Client: My target is an ADP-ribosylating transferase, with this sequence: MVKDWIPISHDNYKQVQGPFYHGTKANLAIGDLLTTGFISHFEDGRILKHIYFSALMEPAVWGAELAMSLSGLEGRGYIYIVEPTGPFEDDPNLTNKRFPGNPTQSYRTCEPLRIVGVVEDWEGHPVELIRGMLDSLEDLKRRGLHVIED

My starting design is a 91-residue minibinder: SRDRRRFERLQRDYRRLRRRLEAVQARLPGNASVAMLMYYLRLVQLSALAKYDELVREYPDGDLEAYERFLAAAEALIDAFEREVEKKERQ

Backbone model:
Amino acid sequence: MVKDWIPISHDNYKQVQGPFYHGTKANLAIGDLLTTGFISHFEDGRILKHIYFSALMEPAVWGAELAMSLSGLEGRGYIYIVEPTGPFEDDPNLTNKRFPGNPTQSYRTCEPLRIVGVVEDWEGHPVELIRGMLDSLEDLKRRGLHVIED
Amino acid sequence: SRDRRRFERLQRDYRRLRRRLEAVQARLPGNASVAMLMYYLRLVQLSALAKYDELVREYPDGDLEAYERFLAAAEALIDAFEREVEKKERQ
């Protein structure tokens, strides 16, 4: 049981210690800003998507591999060490609704992530696992059955 | 039908794997790899259920082989987790 787990929000995010990781298909350089969309305040605007990161490697590995597979690219992708540039909160898709606490230490932010390092020594998952997950995500999205809380 | 029997077998396999993974999670609490696999295993099973609706209007054009291959890959990971638990408990 995760005792005394305190959800991370924009009010207390500063207590969370890095290093933080982000997995992606993009080949980035140290110092780059990885941007998410933006929240429009115009009446016809849209709420923009978050960018996701974690304090553990495993979510970043999945992120890199799924991004590559979804894009039809060969290779495992890239994992960067990142610094959030603004407030962040728990990833609601991996906390409270799926698992007690935040066992993957997964977070999201509406502000850019700064690339501060590269992780090169990591292993990916079996290809059947990645392809099966991709196929299932696409199917659930097509059916409207899997809603990512963004 | 043959697809129905195969799907029912795969659902039994899913339930066995889920129970094994839950037992691993109890022995390796807070393990991120176990948590991520548990999450994705549930999503794949939900997709498989949606594809194989038993109502006569439509059987999904799902690939039972793809579902079977995913479960086999997940089982290999669960096997590895179980070996890790055994090593830990043998000291």
């Amino acid at each position: 049981m995760v005792k005394d787990w305190i959800p991370i929000s924009h009010d207390n995010y500063k207590q969370v210690q890095g290093p933080f990781y982000h997995g992606t298909k993009a080949n980035l350089a140290i110092g780059d800003l990885l941007t998410t969309g933006f929240i429009s305040h115009f009446e016809d605007g849209r709420i923009l998507k978050h960018i996701y990161f974690s304090a553990l490697m495993e979510p970043a590995v999945w992120g890199a591999e799924l991004a590559m597979s979804l894009s039809g690219l060969e290779g495992r992708g890239y994992i960067y060490i990142v610094e959030p540039t603004g407030p962040f909160e728990d990833d609601p898709n991996l906390t409270n609704k799926r698992f007690p606490g935040n066992p993957t230490q997964s977070y999201r932010t509406c502000e850019p992530l700064r690339i501060v390092g590269v992780v090169e020594d990591w292993e990916g998952h079996p290809v059947e696992l990645i392809r099966g997950m991709l196929d299932s995500l696409e199917d659930l999205k097509r059916r409207g059955l899997h809603v990512i809380e963004d | 039908s043959r697809d129905r029997r195969r799907f029912e077998r795969l659902q039994r396999d899913y339930r066995r794997l889920r129970r094994r993974l839950e037992a691993v999670q109890a022995r390796l609490p807070g393990n991120a790899s176990v948590a991520m696999l548990m999450y994705y295993l549930r999503l794949v099973q939900l997709s498989a259920l949606a594809k194989y609706d038993e109502l006569v209007r439509e059987y999904p054009d799902g690939d039972l082989e793809a579902y079977e291959r995913f479960l086999a890959a997940a089982e290999a990971l669960i096997d590895a987790f179980e070996r890790e638990v055994e090593k830990k408990e043998r000291q």

Where does it sit?

Consultant: The site spans target helices carrying W62, L129, M133 and L140, and loops carrying L94, R98 and F99. The binder lays its second helix across them, with some help from its third. All the structures and outcomes here are computed, so each verdict reflects a prediction rather than a measurement. Each design is compared with its parent, the best design so far.

Client: Take S33A. Binder S33, on the second helix, hydrogen-bonds to target E58 and rests against it.

Consultant: That is a predicted loss. The binder shifts, A33 meets target W62 and M133, and binder A32, L37 and Y39 lose their contacts with target T104, L129 and F99, respectively. The small, nonpolar alanine may favor a different seating at its neighbors' expense.

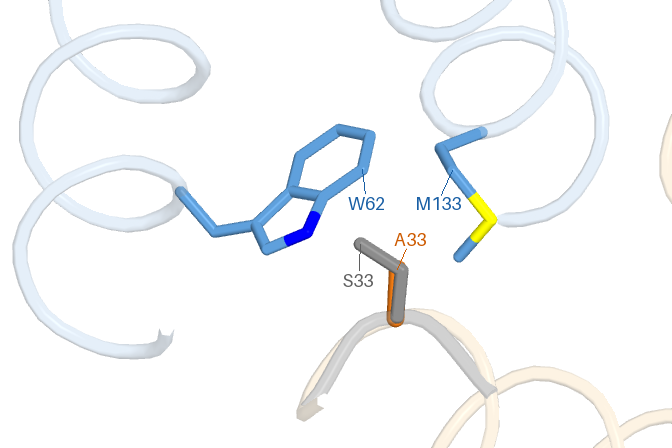
S33A near target W62 and M133, with the old side chain gray, the new one orange and target residues blue. Dashes in these pictures mark polar contacts in a single prediction; a bond that most other predictions lack is treated as absent in the text.

Client: What about V44A? Binder V44, farther along that helix, lies against target M133.

Consultant: It is a far poorer predicted binder, with no reliable placement on the target. Alanine lacks valine's branching methyl groups, so it probably leaves a gap in the hydrophobic packing.

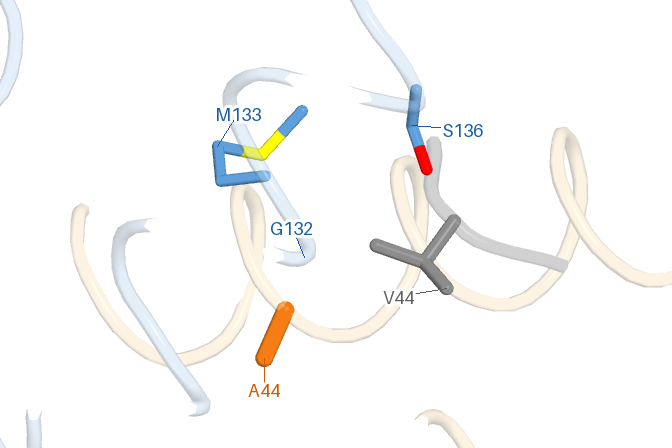
V44A beside target G132, M133 and S136.

Client: And L46V? Binder L46, also on the second helix, touches target L140.

Consultant: This is predicted to weaken binding greatly. V46 only grazes target L140, while binder L37 and R69 lose touch with target L129 and E128, respectively. Valine seems too short for this contact, and it also favors helices less than leucine does.

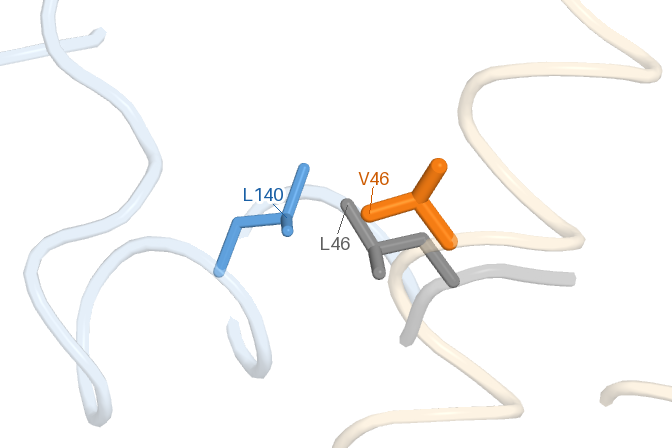
L46V next to target L140.

Client: How does S33G fare? It replaces the serine that hydrogen-bonds to target E58.

Consultant: Predicted binding is essentially unchanged, so the parent stays. G33 hardly reaches target E58, but binder A32 now leans on that residue, and binder V44 adds target S136. The hydrogen bond therefore looks dispensable, which suggests that S33A suffers from something other than its loss.

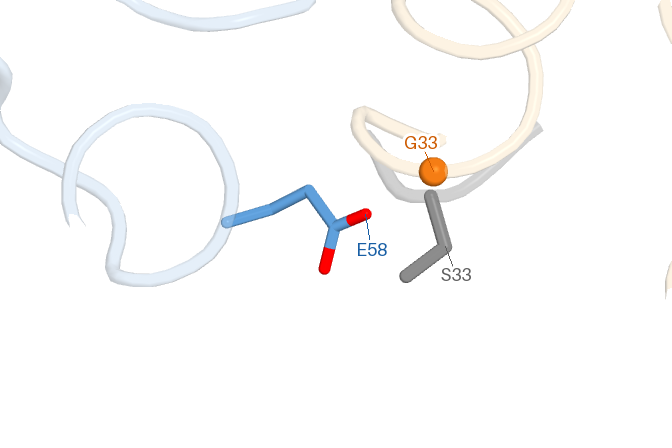
S33G next to target E58.

Client: What happens with A32L/L46S? In the second helix, binder A32 touches target T104, and binder L46 touches target L140.

Consultant: The pair gives a large predicted loss, and no dependable bound arrangement emerges. Leucine might crowd the target loop, and serine might give up the hydrophobic contact, in keeping with L46V. Neither mutation appears alone, so their effects cannot be separated.

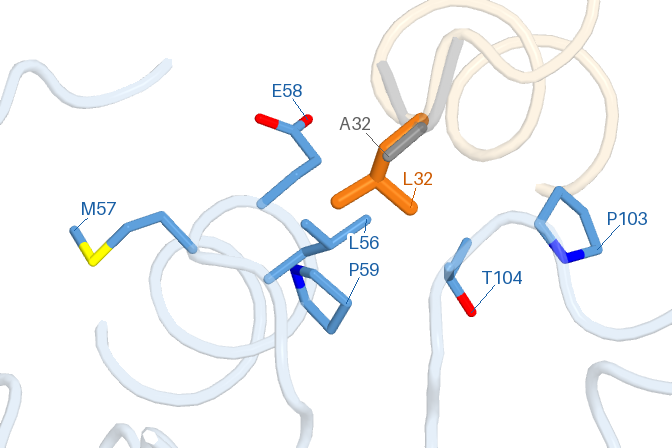
A32L among target E58, P59, P103 and T104.

Client: Consider V44I, at the valine that meets target M133.

Consultant: That design is a poorer predicted binder. I44 rests on target G132 instead, binder F70 picks up target M133, and binder L37 loses target L129. Even one added carbon appears to rearrange the packing in this tight space.

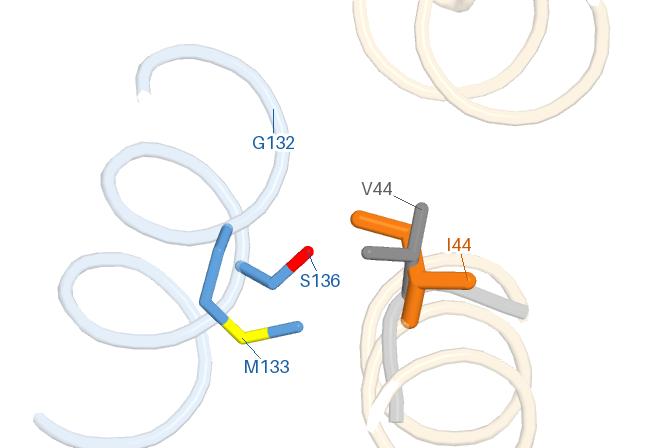
V44I beside target G132, M133 and S136.

Client: And L37V/V44L? These second-helix residues touch target L129 and M133, respectively.

Consultant: Together they are predicted to weaken binding sharply, leaving the binder's position uncertain. Leucine may fit poorly at binder position 44, as isoleucine seems to, but shortening L37 could also contribute.

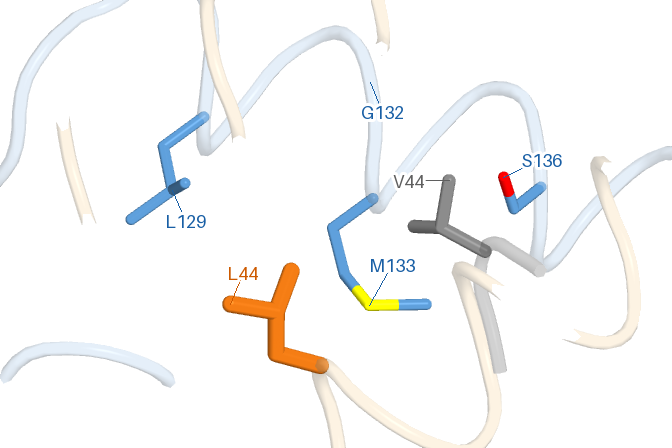
V44L with target L129, G132, M133 and S136.

Client: What does Y40L do? Binder Y40, in the middle of the second helix, nestles against target W62 and M133.

Consultant: It brings a large predicted loss, with no trustworthy complex from which to read contacts. Leucine is hydrophobic, but its short, forked side chain may be unable to follow the surface that tyrosine covers.

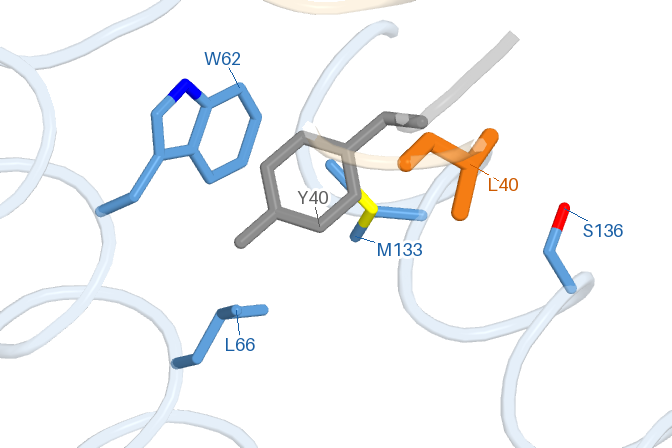
Y40L among target W62, L66, M133 and S136.

Client: How about V44D, again at the binder's contact with target M133?

Consultant: This is a much poorer predicted binder, and it finds no convincing seat. Aspartate is close to valine in size, but burying its charge against methionine would probably cost favorable contacts with water and offer little in return.

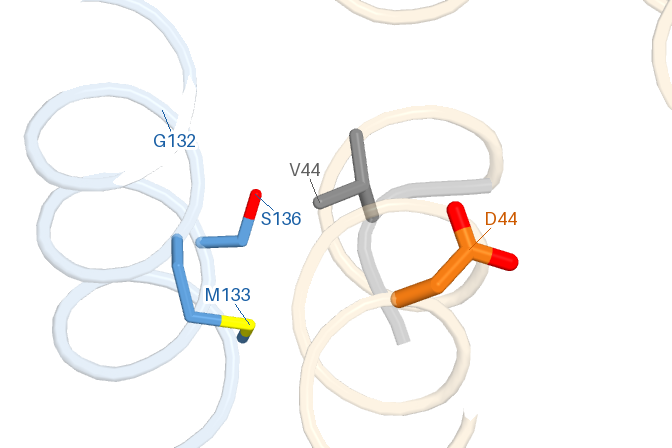
V44D beside target G132, M133 and S136.

Client: What about M38A? Binder M38, on the second helix, lies against target F99.

Consultant: That is a predicted gain, and it becomes the parent. A38 still touches target F99, but the binder shifts. Binder Y39 gains a hydrogen bond to target H146, and binder K51 forms a salt bridge with target D139, though it also nears the like-charged target R142. Binder A32, L37 and L43 lose target T104, L129 and M133, respectively. A smaller side chain plausibly lets the helix settle more comfortably against the target loop.

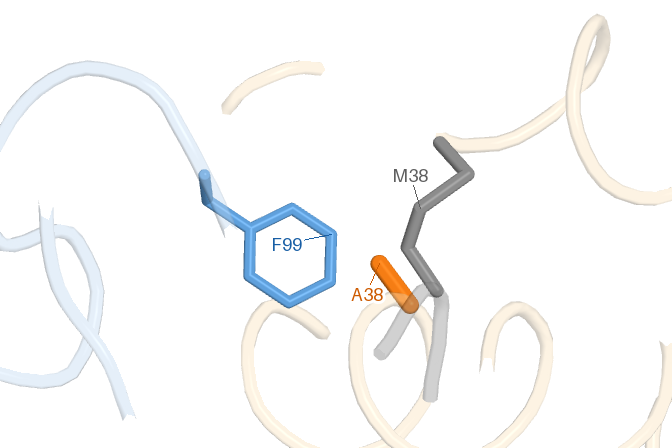
M38A next to target F99.

Client: On that parent, what does R42F do? Binder R42, in the second helix, now rests against target R98.

Consultant: It is predicted to weaken binding greatly, and the complex is too uncertain to describe. An aromatic ring can stack on arginine, but this spot may be better suited to a polar side chain.

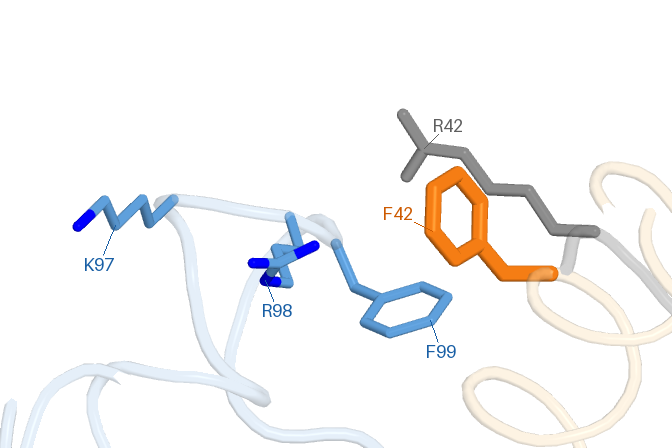
R42F near target K97, R98 and F99.

Client: And L37F/L43V, in the same helix? Binder L37 only brushes target W62 and L129, while binder L43 sits against target L137 and L140.

Consultant: The result is a large predicted loss. The binder moves, F37 finds no lasting partner, and V43 meets target M133. Binder A35 and V44 lose target P103 and M133, respectively, and the salt bridge from binder K51 to target D139 breaks. Adding bulk at one position while trimming another may tip the helix, though either mutation could be responsible.

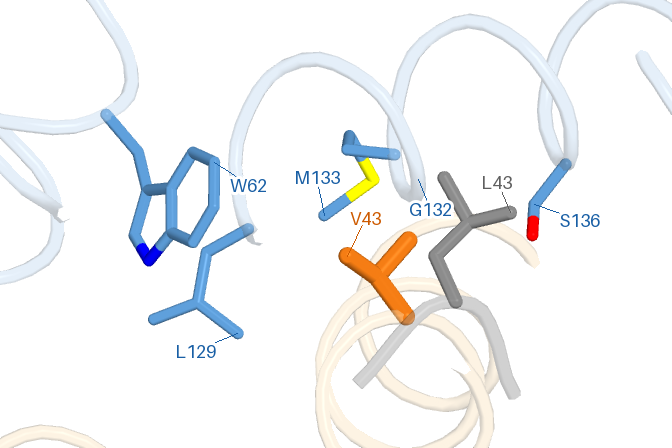
L43V with target W62, L129, G132, M133 and S136.

Client: How does A35H fare? Binder A35, early in the second helix, touches target P103.

Consultant: It makes a far poorer predicted binder, with no clear docking position. Alanine probably lets the helix approach the target loop closely, leaving little room for a histidine ring.

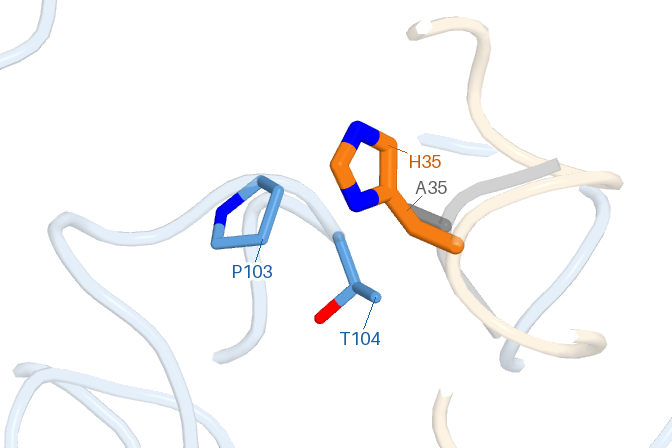
A35H beside target P103 and T104.

Client: Consider Y39W. Binder Y39, one turn along, leans on target L94 and hydrogen-bonds to target H146.

Consultant: The predicted loss is large, and the binder cannot be placed with confidence. Tryptophan is bulkier and lacks tyrosine's hydroxyl, so a poor fit among the target loops is a plausible cause.

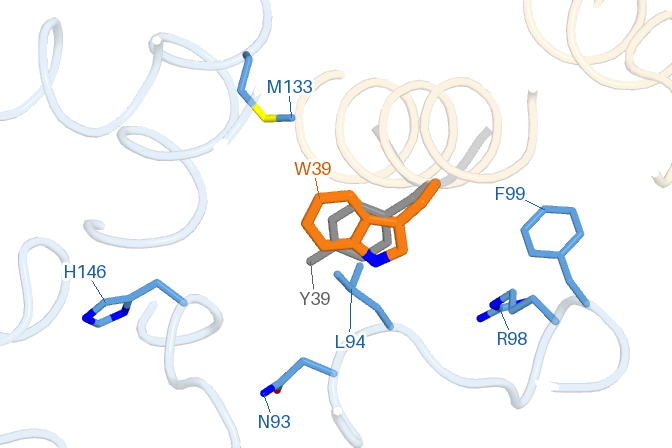
Y39W among target L94, R98, F99 and H146.

Client: What about Y40M? In this parent, binder Y40 still touches target W62 and M133.

Consultant: This mutation is predicted to strengthen binding, and M38A/Y40M becomes the parent. M40 keeps both contacts, and binder L43 regains target M133. Binder L77 loses target M133, and binder Y39 loses its hydrogen bond to target H146. An aromatic ring is apparently unnecessary at position 40: flexible, unbranched methionine may follow this surface in a way that leucine cannot.

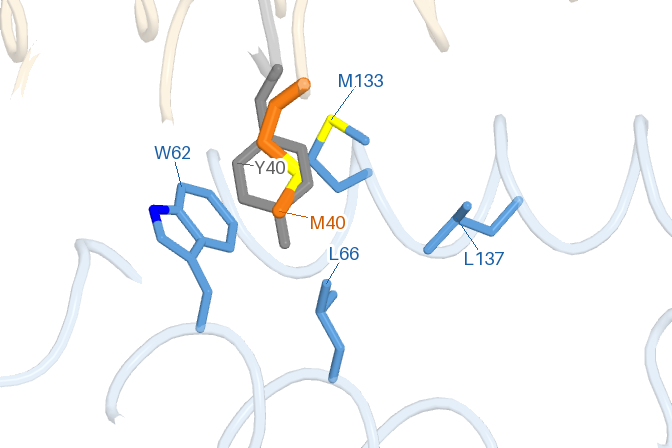
Y40M among target W62, L66, M133 and L137.

Client: And R42D/K88L? Binder R42 now has no consistent target contact, while binder K88, on the third helix, forms a salt bridge with target E58.

Consultant: That design is a better predicted binder, so both mutations are kept. D42 forms a salt bridge with target R98, whereas L88 has no stable partner on the target. From the binder's first helix, E22 also pairs with target R98, and binder R18 lies against it despite their like charges. Binder K51 and R57 no longer sit close to the positive target R143. Acidic partners for target R98 are a likely benefit, but without K88L or R42D alone, neither can take the credit.

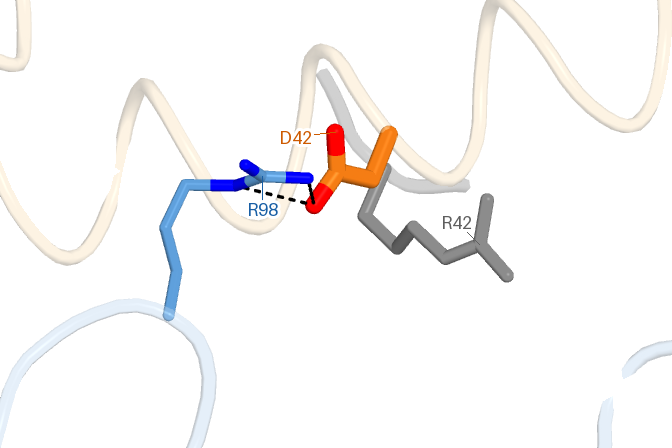
R42D next to target R98.

Client: Which design is best overall?

Consultant: It is M38A/Y40M/R42D/K88L, a far better predicted binder than the start, with a confidently modelled interface. Its sequence is: SRDRRRFERLQRDYRRLRRRLEAVQARLPGNASVAMLAYMLDLVQLSALAKYDELVREYPDGDLEAYERFLAAAEALIDAFEREVEKLERQ

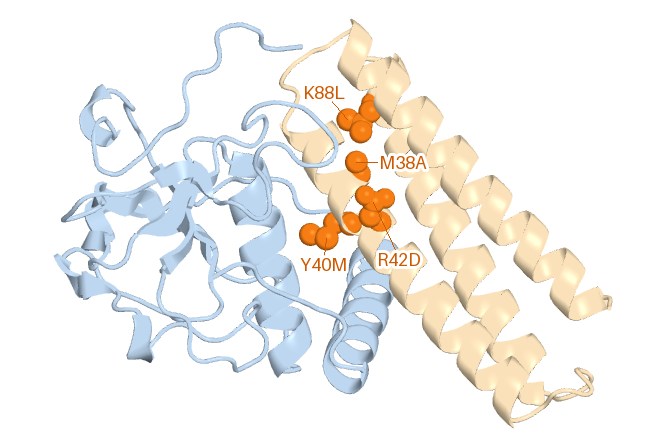
The final complex, with the target pale blue, the binder pale orange and the side chains of M38A/Y40M/R42D/K88L as orange spheres.

Client: So what does this target want from a binder?

Consultant: The predictions favor a helix with a closely fitted hydrophobic face. Binder M36 spreads over target W62, L94 and their neighbors, though no mutation tests it. At binder position 40, methionine suits target W62 and M133 better than tyrosine, while leucine does badly. Position 44 favors valine against target M133 over the smaller, larger and charged replacements tried, and position 46 favors leucine's reach toward target L140.

Facing the target loops, the predictions favor small residues at binder positions 35 and 38, with alanine beside target P103 and F99, and tyrosine over tryptophan at binder position 39. Position 33 accepts serine or glycine better than alanine.

Around that core, the best design matches charges: binder D42 and E22 with target R98, binder E54 with target R143, and binder R83 with target E128, although no single pair's contribution is isolated. Its third helix adds hydrophobic cover over target L129. The predictions advise against crowding the loops with larger rings, putting phenylalanine at binder position 42, shortening the side chains at 44 and 46, or burying a charge against target M133.